Student: The target is a TerB family tellurite resistance protein from Planctomycetia: MADWQRLAKDLVLIDGMVGERETEILRRAFLADGVINRTEAEFLIDLRNSAPKAVVRFHTFVFEVVKKMMLADGDLTAAEAGWLERFILRDGRVDELERTFLRELKAAARRTSPEFNALVAKYAG

The starting design is a 66-residue minibinder: QLSNEEFIAFADKILKYHRKNPNMRKPTDKAYKALAIAKADPGYYDTFILETLKIFLKFQRELAAQ

Predicted starting complex, target first:
């Protein structure tokens, strides 16, 4: 992670959580131009995985960003399935929020790999 | 939730820590300017975080364009 990303993460987590206030600020900053690159998405994912506490709205915001990023070309590949399992599903730390995200992602994709379909079947049925 | 005084003190410590890295001097100096605005207007916490994130996003987008 770049040194800028580390500074930003420390400031957002100043009180040890990502609350409603921080979520709104992040949403305003990251959605302002409508274009989110991979590095920006990875910052939000790292923040989600590092935060000791976060509100549900923050998790669903991160899922919105990941969905936009991954559906940019409409294809969900084997590589993307592996990446999702490691960093979004956190090697099986899955509850209903993640299951809903996976179902929505599959429904929105133009094309999916067998590996992605297996991933969805494994965690979301 | 942090009081304004606690927020300013914690933000200052975080910036001081990161400024020790030579690669972070320019970014942290810009963030210090945003913090000075927050110190002058205690209701400016949201603006400080938002302006710091905007600096971060601008920097990342300029690097991606190279």
């Amino acid at each position: 992670m770049a040194d800028w990303q580390r500074l930003a993460k420390d400031l957002v987590l100043i009180d040890g959580m990502v609350g409603e206030r921080e979520t709104e600020i992040l949403r305003r900053a990251f959605l302002a131009d409508g274009v989110i690159n991979r590095t920006e998405a990875e910052f939000l994912i790292d923040l989600r995985n590092s935060a000791p506490k976060a509100v549900v709205r923050f998790h669903t915001f991160v899922f919105e960003v990941v969905k936009k990023m991954m559906l940019a070309d409409g294809d969900l590949t084997a590589a993307e399935a592996g990446w999702l399992e490691r960093f979004i599903l956190r090697d099986g730390r899955v509850d209903e929020l993640e299951r809903t995200f996976l179902r929505e992602l599959k429904a929105a994709a133009r094309r999916t790999s067998p590996e992605f379909n297996a991933l969805v079947a494994k965690y979301a049925g | 939730q942090l009081s304004n005084e606690e927020f300013i003190a914690f933000a200052d410590k975080i910036l001081k820590y990161h400024r020790k890295n030579p690669n972070m001097r320019k970014p942290t100096d810009k963030a210090y300017k945003a913090l000075a605005i927050a110190k002058a207007d205690p209701g400016y916490y949201d603006t400080f975080i938002l302006e710091t994130l905007k600096i971060f996003l601008k920097f990342q987008r300029e690097l991606a364009a190279q």

How does it sit on the target?

Tutor: Its first and third helices cover a hydrophobic patch that includes the target's L7, L11, I14 and I25, with polar contacts around the edges. All structures and outcomes here are computed predictions, with no binding measurements behind them.

Student: Binder P27, in helix 2, has no steady target contact. What is your verdict on P27V?

Tutor: Favourable; predicted binding goes up, so we keep it. Valine only grazes target L7, so the benefit may come from relieving the helix of a proline.

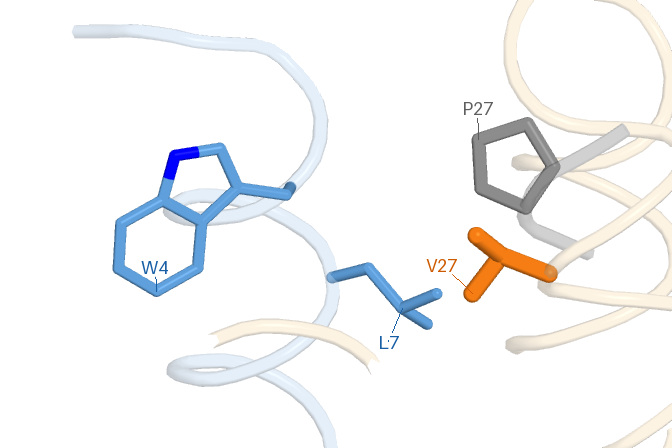
P27V beside target W4 and L7, with the old side chain gray, the new one orange and target residues blue. Only one of the repeated predictions is pictured each time, with dashes for its possible hydrogen bonds; the text counts only contacts that most of the models share.

Student: Binder F7 rests on target I14, and binder N21 hydrogen-bonds to target D3. Will F7N/N21Y engage the target more strongly?

Tutor: No, less strongly, by prediction. N7 has no lasting contact, and Y21 brushes target D3 without the hydrogen bond. Either loss could be responsible.

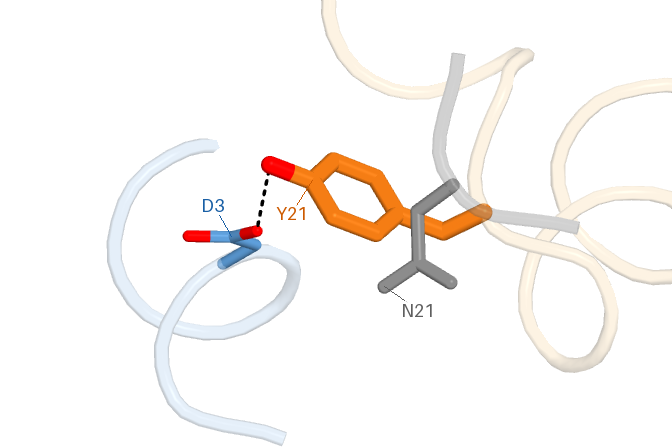
N21Y near target D3, with the old binder laid onto the new pose.

Student: The binder's I14 lies against target D10, L11 and I14. Is I14M better, worse or a tie?

Tutor: Worse, as modelled. Methionine trades those neighbours for target L7, suggesting that branched isoleucine fits this spot more closely.

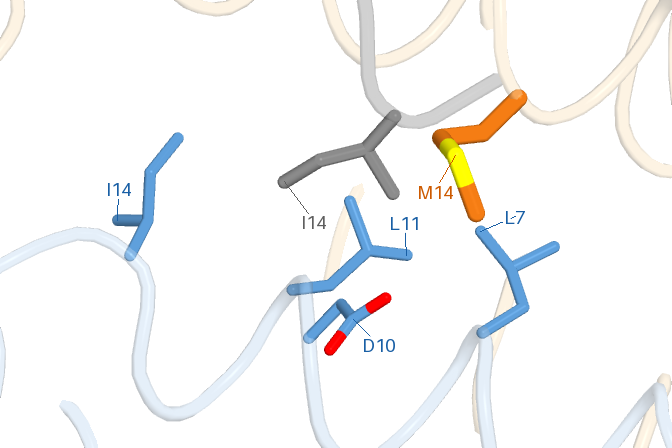
I14M with target L7, D10, L11 and I14.

Student: I14Q/Q60V replaces that same isoleucine and binder Q60, which touches target W4 and T39. How does it fare against the best design so far?

Tutor: It is predicted to fare far worse, with no reliable placement to read contacts from. Burying a polar glutamine may be costly, but the mutations' effects cannot be separated.

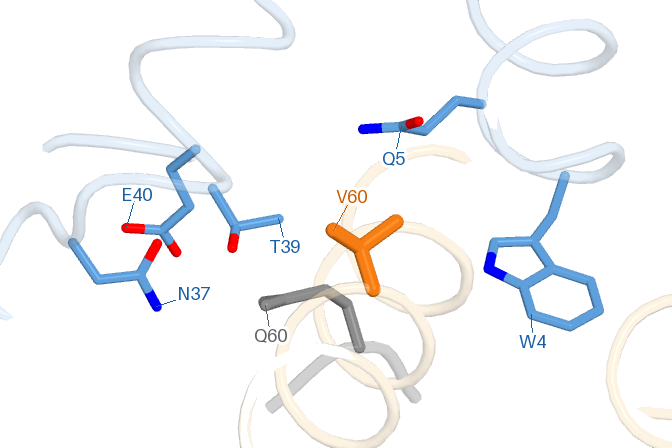
Q60V with target W4, Q5, N37, T39 and E40.

Student: Binder Q1 skims target D15, and binder I49 leans on target I25. Would Q1S/I49L be a gain or a loss?

Tutor: A large predicted gain, and both mutations stay. S1 makes no steady contact, while L49 spans target L11 and I25. That bridge plausibly helps, though neither mutation is tested alone.

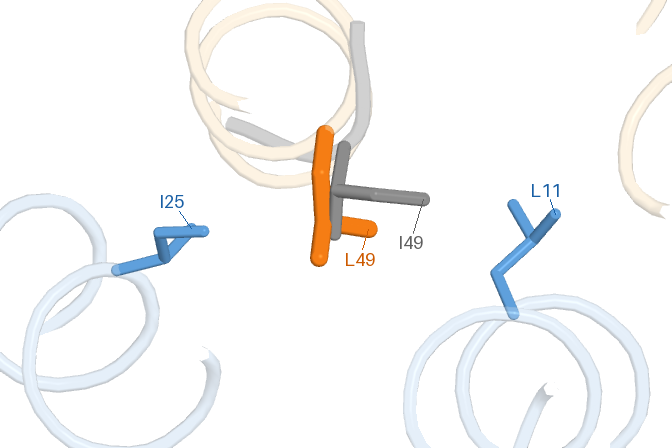
I49L with target L11 and I25.

Student: L49R/L57F changes that bridge and binder L57, which meets target A29, F30 and E40. Does it strengthen, weaken or preserve binding?

Tutor: It weakens it greatly, by this estimate. R49 forms a salt bridge with target E22, but puts charge beside the target's hydrophobic I25 and positive R21. F57 exchanges target A29 for W4 and F43. I suspect the arginine, although either could contribute.

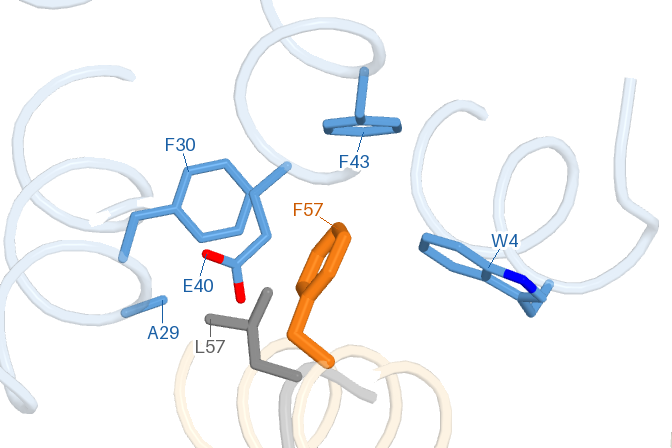
L57F with target W4, A29, F30, E40 and F43.

Student: Binder F10 sits against target I14. What is the verdict on F10K?

Tutor: Unfavourable; computed binding goes down. Lysine still reaches that isoleucine, but a charged residue probably makes a poorer cover for it.

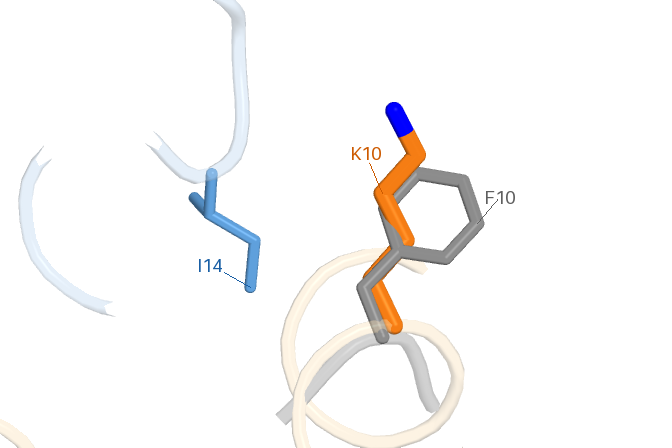
F10K with target I14.

Student: Binder L49 spans target L11 and I25. Will L49A engage the target more strongly?

Tutor: No, far less strongly in the prediction. Alanine keeps target I25 but loses L11, and is probably too short to fill the space between them.

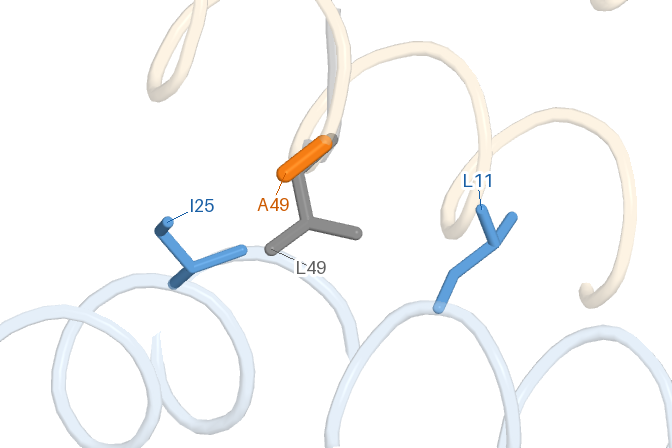
L49A with target L11 and I25.

Student: Binder Q60 now touches and hydrogen-bonds to target W4. Is Q60E better, worse or a tie?

Tutor: Far worse, as computed. Glutamate keeps that bond and adds target T39, so its contacts don't explain the drop. Repulsion from nearby target E40 is one possibility.

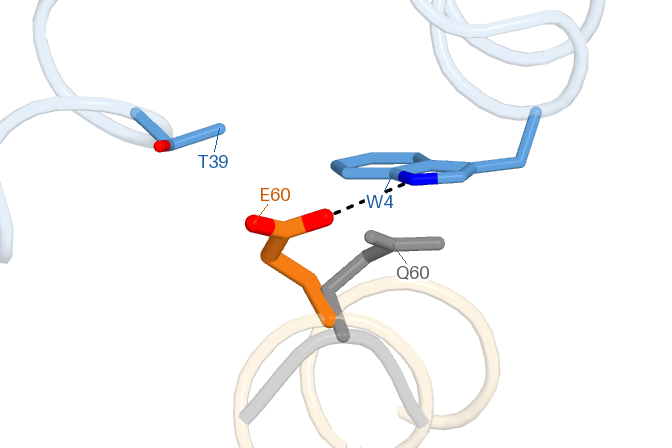
Q60E with target W4 and T39.

Student: Binder R61 forms salt bridges with target D33 and E40. How does the R61Y mutant fare?

Tutor: It is expected to fare worse. Tyrosine merely brushes target N37, and losing the positive partner for those acids is the likely cost.

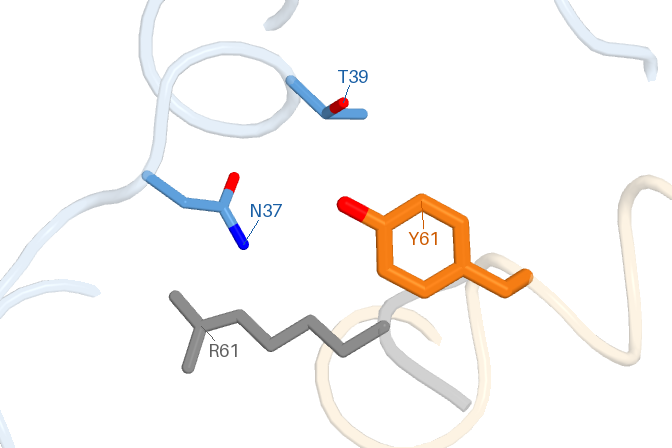
R61Y near target N37 and T39, with the old binder laid onto the new pose.

Student: Binder N21, in a loop, hydrogen-bonds to target D3. Would N21H be a gain or a loss?

Tutor: A predicted loss. Histidine finds no stable partner. Binder V27 gains contact with target W4, and binder F48 with target L11, but these apparently cannot offset the missing hydrogen bond.

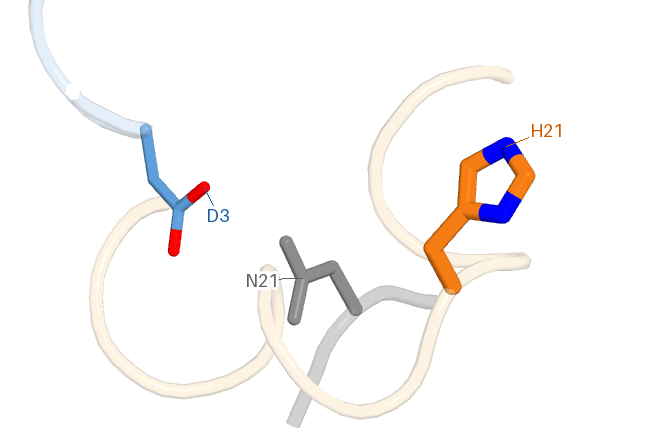
N21H with target D3.

Student: Binder Y45 lightly touches target L11, I14 and R21. Does Y45Q strengthen, weaken or preserve binding?

Tutor: It preserves it, by this estimate, so tyrosine stays. Glutamine only skims target R21, suggesting the ring contributes little.

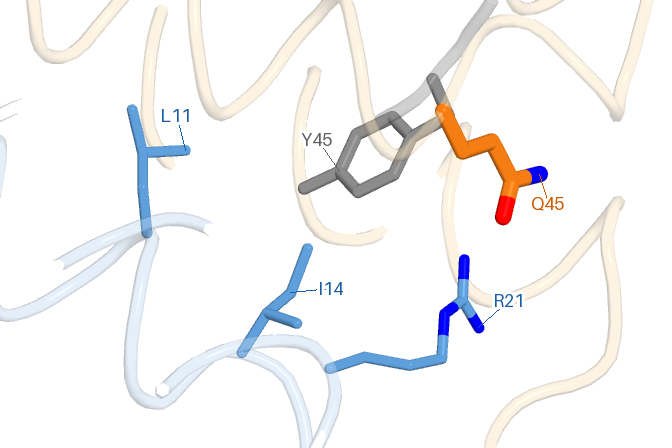
Y45Q with target L11, I14 and R21.

Student: Binder F56 presses against target W4, L7, A8 and L11. Your verdict on F56L?

Tutor: Favourable; predicted binding rises, and we carry it forward. Leucine keeps all but target L11, which binder T52 picks up. Binder F59 also meets target W4, and binder Q60 hydrogen-bonds to target E40. The smaller side chain may let helix 3 settle better.

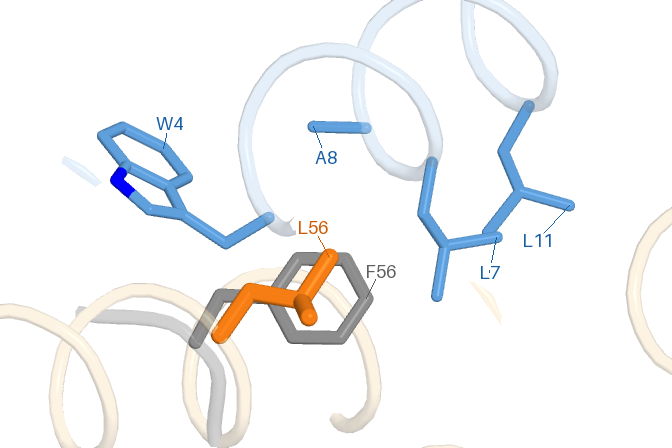
F56L with target W4, L7, A8 and L11.

Student: Binder T28 grazes target L7. Will T28A bind more strongly?

Tutor: No, about as strongly in the model, so threonine remains. Alanine loses a contact that is probably marginal.

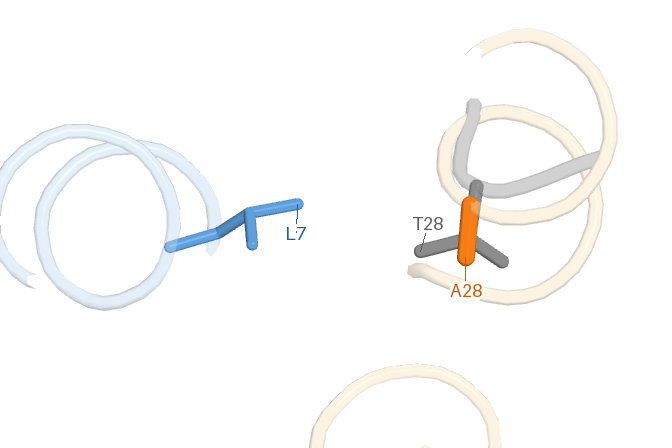
T28A with target L7.

Student: Binder F7 lies against target I14 and D15. Is F7K better, worse or a tie?

Tutor: Better, by prediction, and it joins the best design so far. Lysine keeps both contacts and adds a salt bridge to target E22, despite the target's positive R21 nearby. Its long stem probably supplies packing that the shorter asparagine cannot.

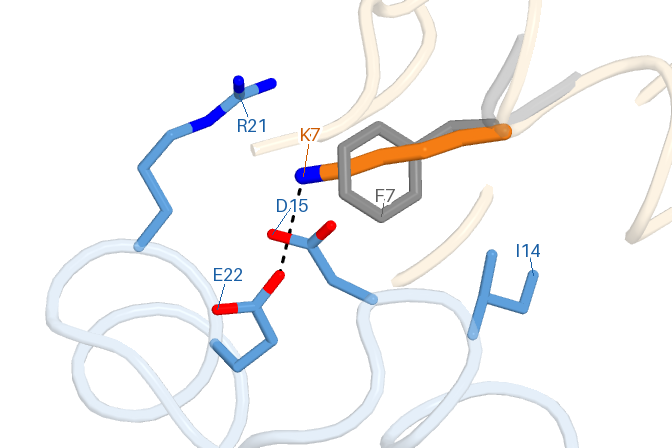
F7K with target I14, D15, R21 and E22.

Student: Binder A11 just reaches target L11 and I14. How does A11D fare?

Tutor: Far worse, as modelled. Aspartate gains no steady contact, and binder L2 and N4 lose their hydrogen bonds to the target. An unpaired charge beside the hydrophobic patch is probably expensive.

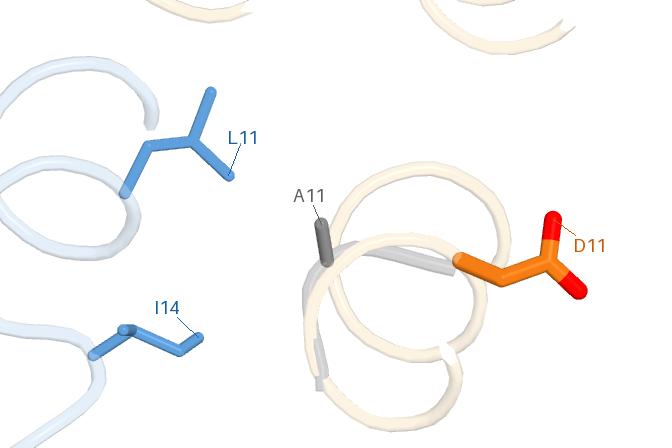
A11D with target L11 and I14.

Student: Binder K7 touches target I14 and D15 and pairs with target E22. Would K7R be a gain or a loss?

Tutor: Neither, by prediction, so lysine stays. Arginine adds a salt bridge to target D15 but also lies against the target's positive R21, and these effects may cancel.

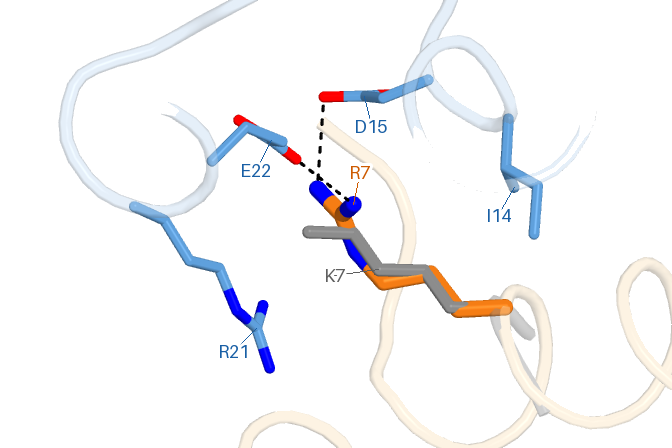
K7R with target I14, D15, R21 and E22.

Student: Binder F10 still covers target I14. What is your estimate for F10L?

Tutor: Binding is expected to be preserved, and we retain phenylalanine. Leucine covers the same residue. Given lysine's result here, hydrophobic character seems to matter more than the ring.

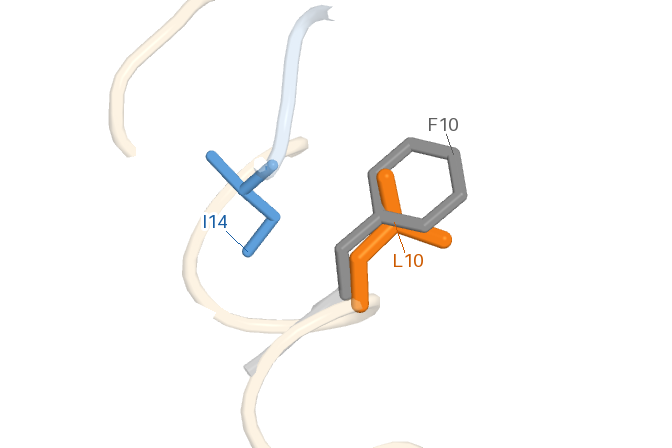
F10L with target I14.

Student: Binder M24 nestles against target D3, W4 and L7. What verdict does M24L get?

Tutor: Neutral; computed binding is flat, so methionine stays. Leucine meets the same residues and apparently does a similar job.

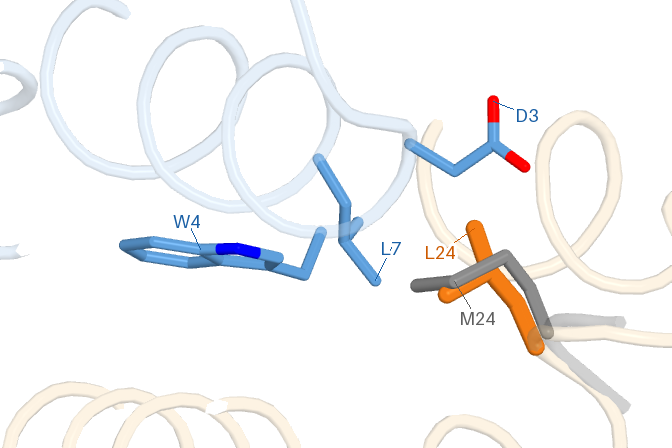
M24L with target D3, W4 and L7.

Student: Which design is best overall?

Tutor: The one carrying Q1S/F7K/P27V/I49L/F56L, predicted to bind far better than the start: SLSNEEKIAFADKILKYHRKNPNMRKVTDKAYKALAIAKADPGYYDTFLLETLKILLKFQRELAAQ

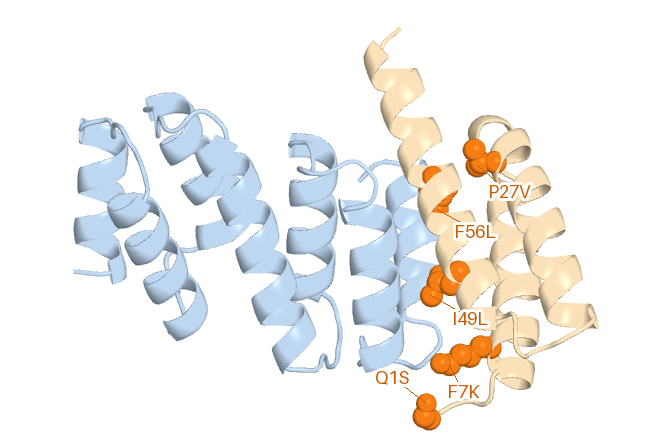
The final complex, with the target pale blue, the binder pale orange and side chains that differ from the start as orange spheres.

Student: What does this target want from a binder?

Tutor: The predictions favour a closely fitted hydrophobic centre. On the binder, that means isoleucine at 14, leucine at 49 spanning target L11 and I25, and leucine at 56 against target W4, L7 and A8. Binder positions 10 and 24 also accept leucine, and 27 prefers valine to proline.

Around the rim, they favour a long positive side chain at 7 for target E22, asparagine at 21 for target D3, glutamine at 60 for target W4 and E40, and arginine at 61 for target D33 and E40. They argue against shrinking binder position 49, putting lysine at 10, or placing an acid at 11 or 60.